Engineer: A loop proline of the target, glutathione S-transferase from Isoptericola, rests against the framework of our nanobody. The target sequence is: MPTIWHLTDPDTWTQAQVRGVFSESTRGASIEQVGFLHGSYADQLALVTSFVYGDVTGPMVALGIDPVLLLARGLEVREEPGDPDDRTHFPHVHGGDLPLDVITKVIPVTVTDGVLGGWALSRGPGD

The starting nanobody is: EVQLVESGGGVVQPGGSLRLSCVASRITSRLYLMAWYRQTPGNQRDWLATINSADITKYADSVKGRFTVSRDNAKNTVYLQMNSLRPEDTALYYCRDFVYQYWGQGTLVTVSS

Modelled complex:
């Protein structure tokens, strides 16, 4: 099962570590408000960055989520359409906020006007 | 919970113009990725236009040059300006939010003489 990646800002990740859970779905919308966490596979992260971080320039954090640990904690991964043409399916995490122990990778990245930098496409399934 | 409400539909003659609005209520953050679709009876919803968080727009070939999508973040509103309307543009028009994955209920546009 490939790693599920989630792009977030450093302050959100810092606050999650203080609280002991990760509760943001994207751009200040909570998992509770949205009903799921927006996730992506490694080769989708640049596309997601252009969709929802097009106005952003600055450091960000890519969180790597272990789908085996998600299932063990009672959360569910659903492959759902997330692009305008409904041709691309993204891993959405349903079932509530994420316990921090399902987040097994933390990679600093950069965004420059919605373009993801510091991200290697080879971080896919063998990552 | 996000609610999307389309408005501005109506009856217009061929060659006319309409501006549709999509108002997002109860959103505390910006509208980041939004799109317009239309649907005729018995058919799938067709994608028309997208606007992202940097105001970069994309259009389906069928509407390119005639339709323009725009955003007013202060009003939590996305617009679709439709010019040079044709009878085949008659449809129920929807907006869609990609953060919450909600659809509006639609606004009807009828292009007839």
């Amino acid at each position: 099962m490939p790693t599920i990646w989630h792009l977030t800002d450093p302050d959100t990740w810092t606050q999650a570590q203080v609280r002991g859970v990760f509760s943001e779905s994207t751009r200040g919308a909570s998992i509770e408000q949205v009903g799921f966490l927006h996730g992506s596979y490694a080769d989708q992260l640049a596309l997601v960055t252009s969709f929802v971080y097009g106005d952003v320039t600055g450091p960000m954090v890519a969180l790597g989520i272990d789908p085996v640990l998600l299932l063990a904690r009672g959360l569910e991964v659903r492959e759902e359409p997330g692009d305008p043409d409904d041709r691309t399916h993204f891993p959405h995490v349903h079932g509530g906020d994420l316990p921090l122990d399902v987040i097994t990778k933390v990679i600093p990245v950069t965004v420059t006007d919605g373009v993801l930098g510091g991200w290697a496409l080879s971080r896919g399934p063998g990552d | 919970e996000v609610q999307l409400v389309e408005s501005g539909g109506g009856v217009v003659q061929p060659g006319g113009s309409l501006r549709l609005s999509c108002v997002a209520s109860r959103i505390t953050s910006r509208l980041y990725l939004m799109a317009w679709y239309r649907q005729t009876p018995g058919n799938q919803r067709d994608w028309l236009a997208t606007i992202n968080s940097a105001d970069i727009t994309k259009y389906a070939d069928s509407v390119k040059g005639r339709f323009t999508v725009s955003r007013d973040n202060a009003k939590n509103t996305v617009y679709l300006q439709m010019n040079s309307l044709r009878p085949e543009d008659t449809a129920l028009y929807y907006c869609r939010d990609f953060v919450y994955q909600y659809w509006g209920q639609g606004t009807l546009v009828t292009v007839s003489s």

How does the rest fit?

Analyst: These structures and all effects on binding are computed by a model, not measured. Numbering runs sequentially along each chain, not by an antibody scheme. The proline, P84, meets binder Y37, W47 and T50. CDR1 reaches target R27 and F51, CDR2 follows the stretch from S50 to D55, and CDR3 touches T26, Q33 to H38, and the proline's loop.

Engineer: Each trial is compared with the best design so far, the reference. We begin with V99T in CDR3. The valine touches target T26 and makes a backbone hydrogen bond to H38.

Analyst: The swap is predicted to strengthen binding and is kept. Threonine, similarly shaped but polar, preserves both contacts. Elsewhere, binder T28 gains a hydrogen bond to target Q33, and binder S53 a backbone bond to F51, so the benefit may be indirect.

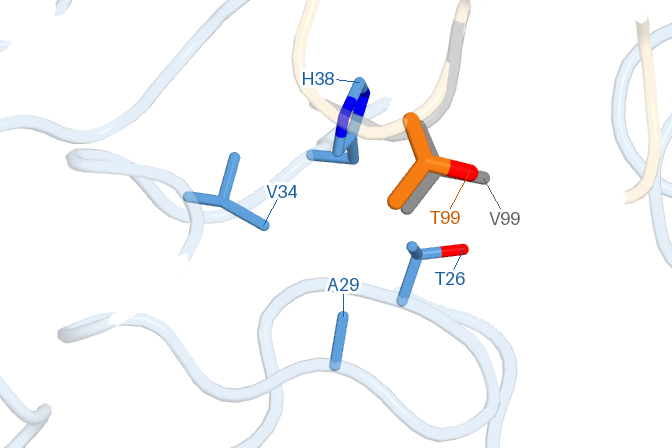
V99T beside target T26, A29, V34 and H38, with the old side chain gray, the new one orange and target residues blue. Here and below, any dashes link polar atoms that lie close in one sampled model; the text follows the consensus of the predictions, so the two can differ.

Engineer: What about F98W next door? The phenylalanine lies along target G82, D83 and P84.

Analyst: Predicted binding strengthens, and W98 joins the reference. It reaches target T26, H38, V48, F51 and V52 and hydrogen-bonds to the G82 backbone. The larger ring probably fills a mostly hydrophobic pocket, while offering an NH that phenylalanine lacks.

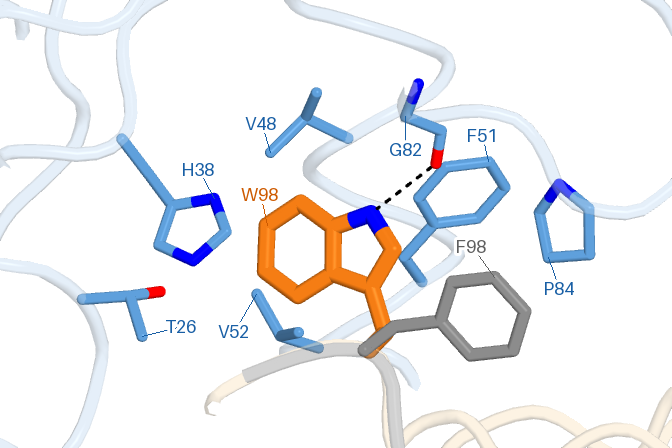
F98W among target T26, H38, V48, F51, V52, G82 and P84.

Engineer: And T28V+S53R? In CDR1, T28 hydrogen-bonds to target G28 and Q33. In CDR2, S53 bonds to the target backbone at F51 and G54 and touches V52.

Analyst: The pair is predicted to weaken binding and is dropped. V28 loses its contacts, and R53 trades the backbone bonds for a salt bridge with target D55. Losing those hydrogen bonds may cost more than the bridge returns, though neither swap is isolated.

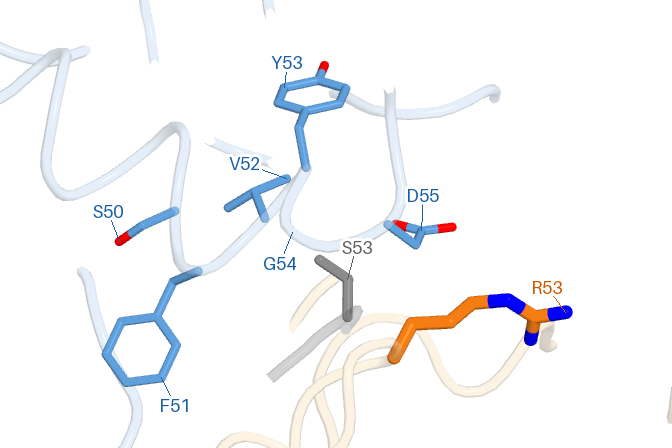
S53R beside the target stretch from S50 to D55.

Engineer: What does Y32D do in CDR1? The tyrosine hydrogen-bonds to target R27 and rests against R27 and V52.

Analyst: Binding is predicted to weaken sharply, so Y32 stays. The model finds no reliable placement for this variant, leaving no new contacts to interpret.

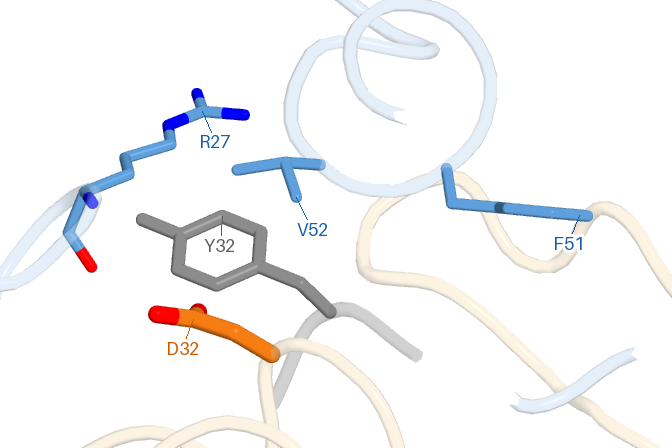
Y32D near target R27, F51 and V52.

Engineer: Take L31I+Y32D, then. Binder L31 has no consistent partner, and Y32 has those same contacts.

Analyst: This too is dropped, with a large predicted weakening. I31 finds no partner, and D32 only grazes target R27. Despite its opposite charge, the short aspartate apparently cannot replace the ring in this version of CDR1.

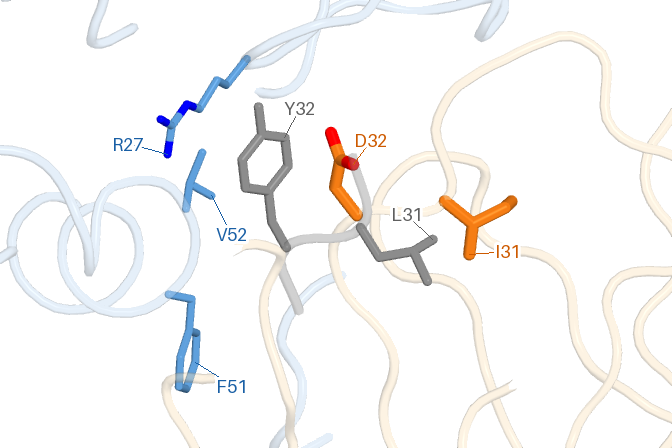
L31I+Y32D near target R27, F51 and V52.

Engineer: How about T28D+L31I? T28 bonds to target Q33 and the G28 backbone, while L31 is unengaged.

Analyst: Predicted binding is about unchanged, and the reference stands. D28 keeps the Q33 bond but loses the other, which therefore seems dispensable. I31 remains unengaged.

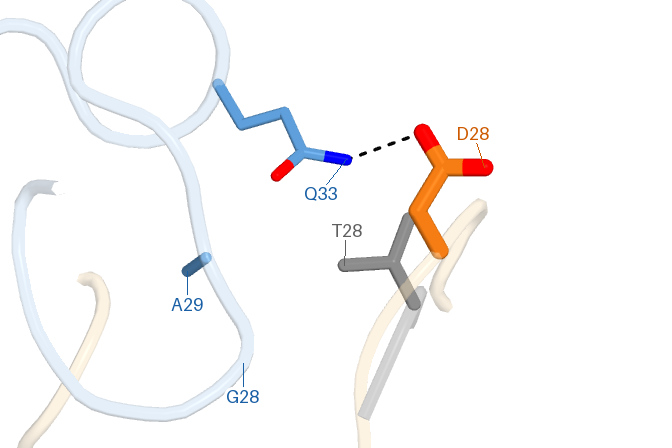
T28D beside target G28, A29 and Q33.

Engineer: Suppose the tyrosine against target R27 and V52 becomes serine, Y32S.

Analyst: That is predicted to weaken binding and is not kept. S32 merely brushes target F51, and binder R30 loses its salt bridge to target D55. Since a neutral residue also suffers, the missing ring probably matters here, beyond any effect of charge.

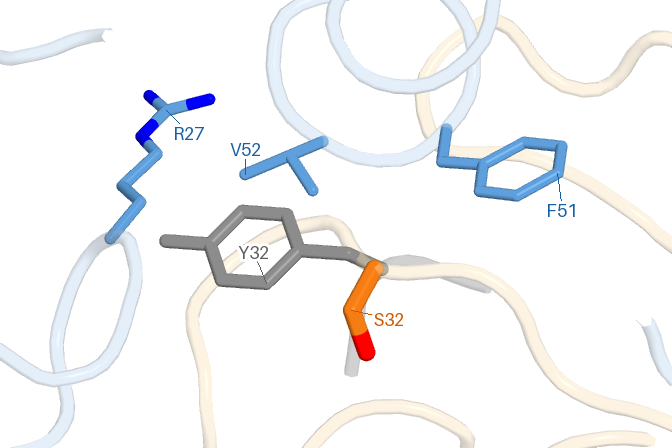
Y32S near target R27, F51 and V52.

Engineer: What of L31I alone, where the leucine has no lasting contact?

Analyst: The model predicts essentially the same binding, so L31 stays. Binder N52 picks up target F51, but I31 has no partner, which may be why its different branching matters little.

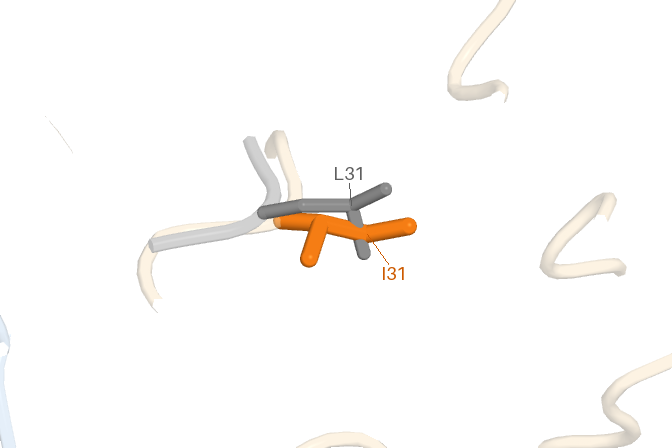
L31I, with no target residue close enough to draw.

Engineer: Next is L31I+A54G. Besides the unengaged L31, this replaces CDR2's A54, which sits against target G54.

Analyst: Together they are predicted to strengthen binding, and both enter the reference. I31 still lacks a partner, and the new glycine just skims target G54 and D55. Binder N52 gains contact with S50 and F51, and T50 with P84, although W98 loses some contacts. Since L31I alone is neutral, glycine likely makes the difference, perhaps by letting CDR2 settle closer.

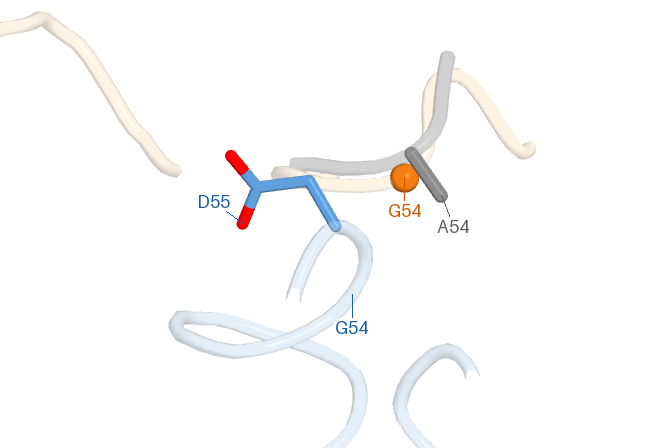
A54G beside target G54 and D55.

Engineer: How does Y32D fare on this reference? The tyrosine still meets target R27 and V52.

Analyst: A steep weakening is predicted, and the swap is rejected. D32 hardly reaches target R27, and binder N52 and S53 lose contacts with S50. The changes so far apparently cannot make up for the ring.

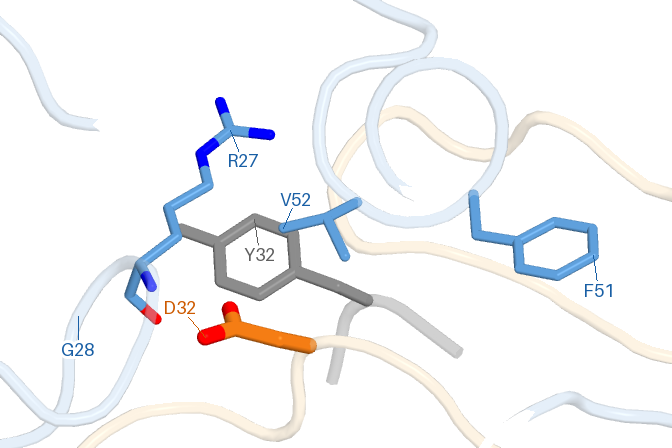
Y32D near target R27, G28, F51 and V52.

Engineer: And S29I+Y32D? Binder S29 touches target G28, and Y32 touches R27 and V52.

Analyst: This combination is predicted to strengthen binding and becomes the reference. I29 has no stable partner and D32 only brushes target F51 and V52, but binder I31 now lies against R27, and S53 hydrogen-bonds to target D55. S29I is all that differs from the previous trial, so it may rearrange CDR1 and let I31 take over part of the tyrosine's job. Its effect alone is unknown.

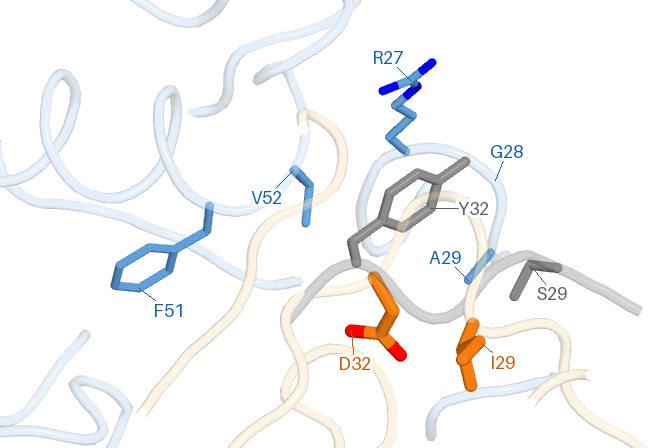
S29I+Y32D near target R27, G28, A29, F51 and V52.

Engineer: What about T28D+Y102E? Neither T28 nor CDR3's Y102 engages the target in this reference.

Analyst: Binding is predicted to stay about level, and neither is adopted. Both new residues remain out of contact. Binder R30 no longer sits close to the like-charged target R27, while S53 exchanges its bond to target D55 for backbone bonds.

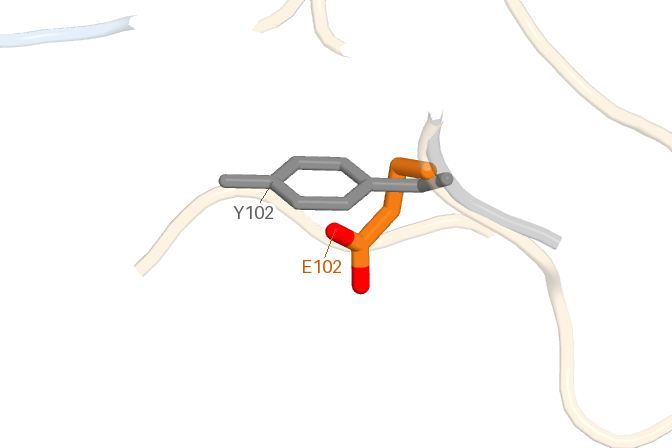
Y102E, with no target residue close enough to draw.

Engineer: And T28D by itself, at that unengaged position?

Analyst: Again the prediction hardly moves, and T28 stays. D28 finds no partner. The close approach of binder R30 to target R27 disappears here too, without evident benefit.

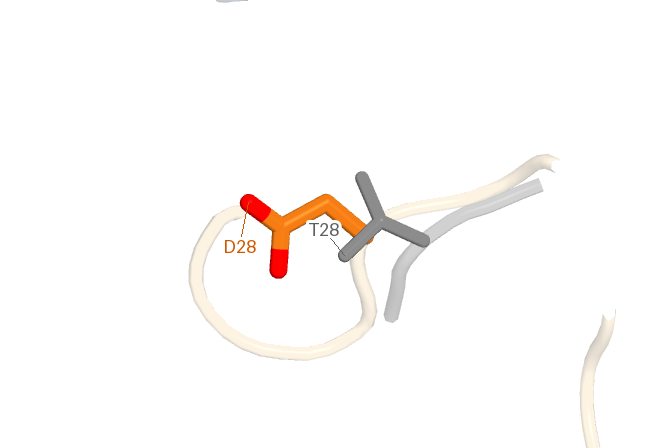
T28D, with no target residue close enough to draw.

Engineer: Consider S53N. The serine touches target V52 and hydrogen-bonds to D55 and the backbone of V52 and G54.

Analyst: It is predicted to weaken binding greatly and is discarded. The nanobody shifts, N53 ends up against target R27, and binder I31 and L33 lose R27 and P84 respectively. A small hydroxyl side chain probably fits this backbone stretch where a larger one cannot, consistent with the earlier arginine variant.

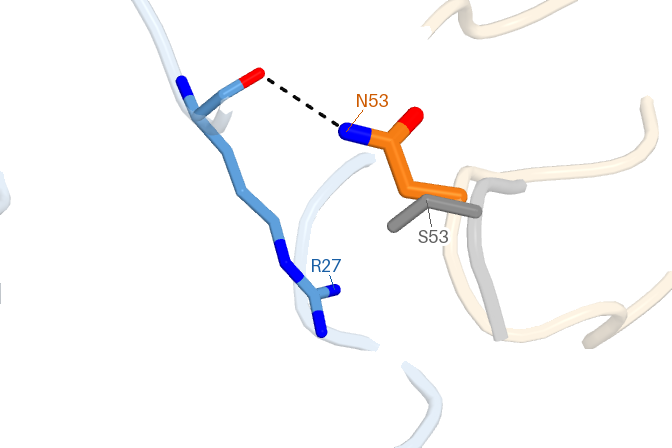
S53N near target R27, with the old binder laid onto the new pose.

Engineer: What happens with D55G in CDR2? The binder's aspartate makes no regular target contact.

Analyst: Predicted binding weakens markedly, so D55 stays. The glycine touches nothing consistently, yet the pose moves and binder N52 loses target S50 and F51. The aspartate may support the loop's shape, or a second consecutive glycine may make it too flexible.

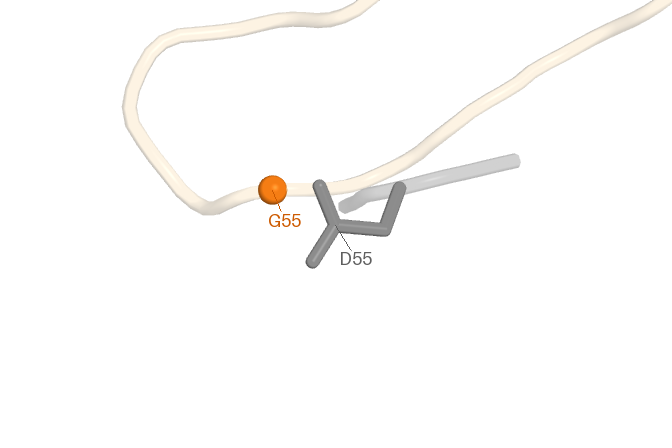
D55G, with no target residue close enough to draw.

Engineer: How about W98F+Y100L in CDR3? W98 occupies the pocket by target H38 and F51, and Y100 covers Q33 and V34.

Analyst: The model predicts much weaker binding, and both are rejected. F98 returns to target G82, D83 and P84, without the hydrogen bond, and L100 retains only V34. The earlier F98W result suggests that vacating the pocket contributes, but the share due to Y100L is unknown.

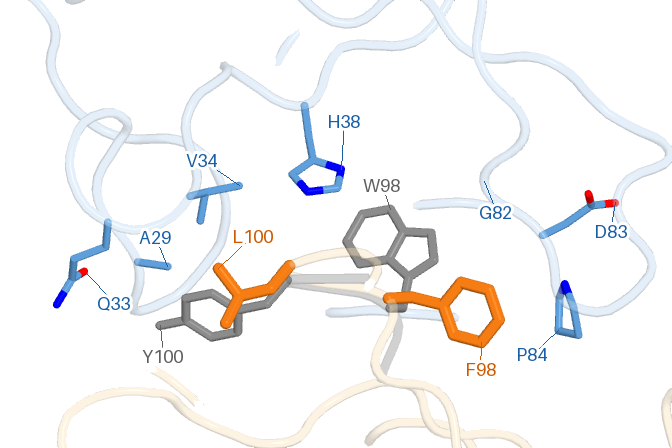
W98F+Y100L near target A29, Q33, V34, H38, G82, D83 and P84.

Engineer: What does Y102E do alone, given that the tyrosine has no steady partner?

Analyst: It is predicted to weaken binding severely and is dropped. E102 stays out of contact, while binder N52 loses target F51 and S53 changes hydrogen-bond partners. The contacts don't explain why the same swap is tolerated alongside T28D.

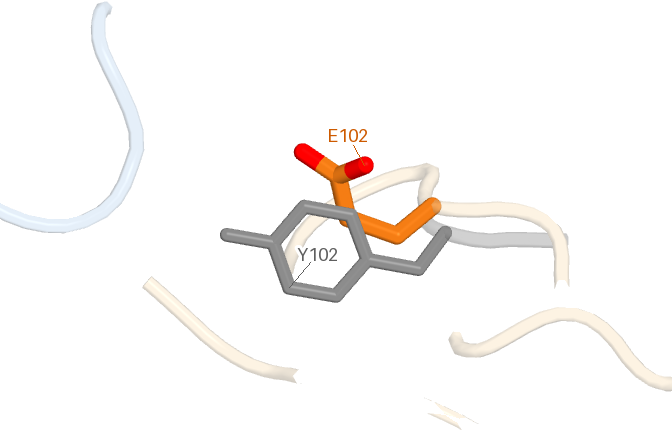
Y102E on its own, with no target residue close enough to draw.

Engineer: And K58S in CDR2, where the lysine just grazes target L47?

Analyst: K58 stays, because predicted binding weakens substantially. S58 is out of contact, and binder S53 loses its bond to target D55. The lysine's charge might suit this acidic target, but the contacts offer no clear explanation.

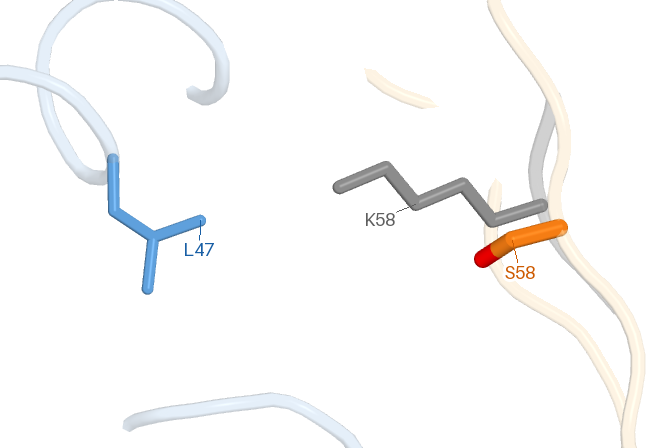
K58S near target L47.

Engineer: What about G54Y? The binder's glycine lightly touches target G54 and D55.

Analyst: The swap is predicted to weaken binding heavily and is not kept. No dependable pose emerges. A bulky ring may lack room here, which fits the earlier gain when glycine replaces alanine.

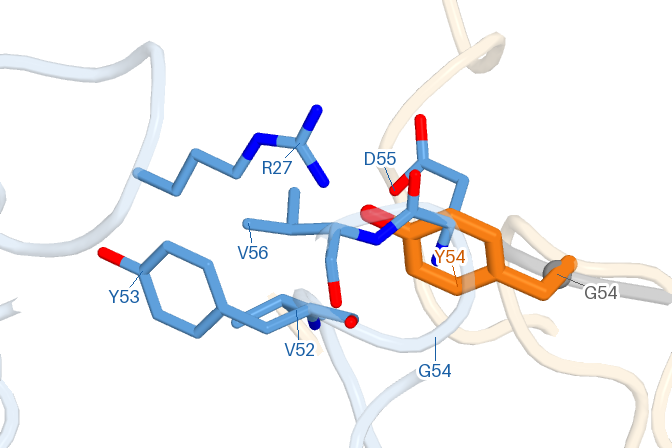
G54Y laid onto the earlier design's pose, near target R27 and V52 through V56.

Engineer: Which design comes out best overall?

Analyst: The reference established by S29I+Y32D. It carries S29I+L31I+Y32D+A54G+F98W+V99T, has a confidently modelled interface and is predicted to bind far more strongly than the start. Its sequence is: EVQLVESGGGVVQPGGSLRLSCVASRITIRIDLMAWYRQTPGNQRDWLATINSGDITKYADSVKGRFTVSRDNAKNTVYLQMNSLRPEDTALYYCRDWTYQYWGQGTLVTVSS

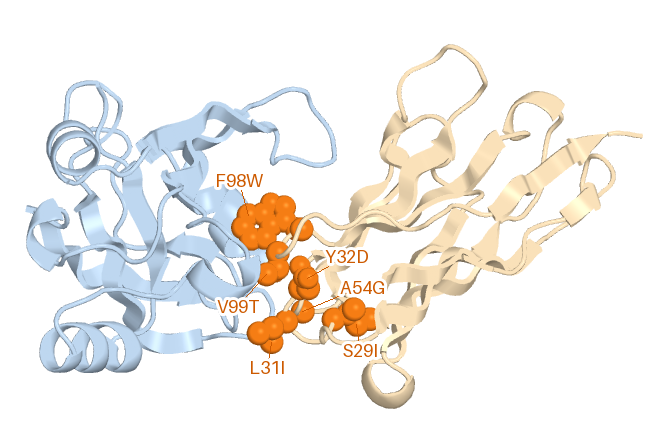
The final complex, with the target pale blue, the binder pale orange and side chains that differ from the start as orange spheres.

Engineer: So what does this target want from a binder?

Analyst: The predictions favor tryptophan at binder position 98, filling the pocket of target T26, H38, V48, F51 and V52, and threonine at 99 against T26. They favor a small hydrogen-bonding serine at 53 and glycine at 54 along the target's V52 to D55 stretch. Target R27 appears to need a side chain lying against it, either Y32 or, with S29I present, I31.

Binder L33, Y37, W47 and T50 surround target P84, while Y100 covers Q33 and V34 and Q101 meets F36, though none is tested alone.

The predictions disfavor larger side chains at binder positions 53 and 54, a smaller ring at 98, and removing Y32 without an accompanying change like S29I. They also favor keeping binder D55, K58 and Y102, since a residue with little target contact is not necessarily free to change.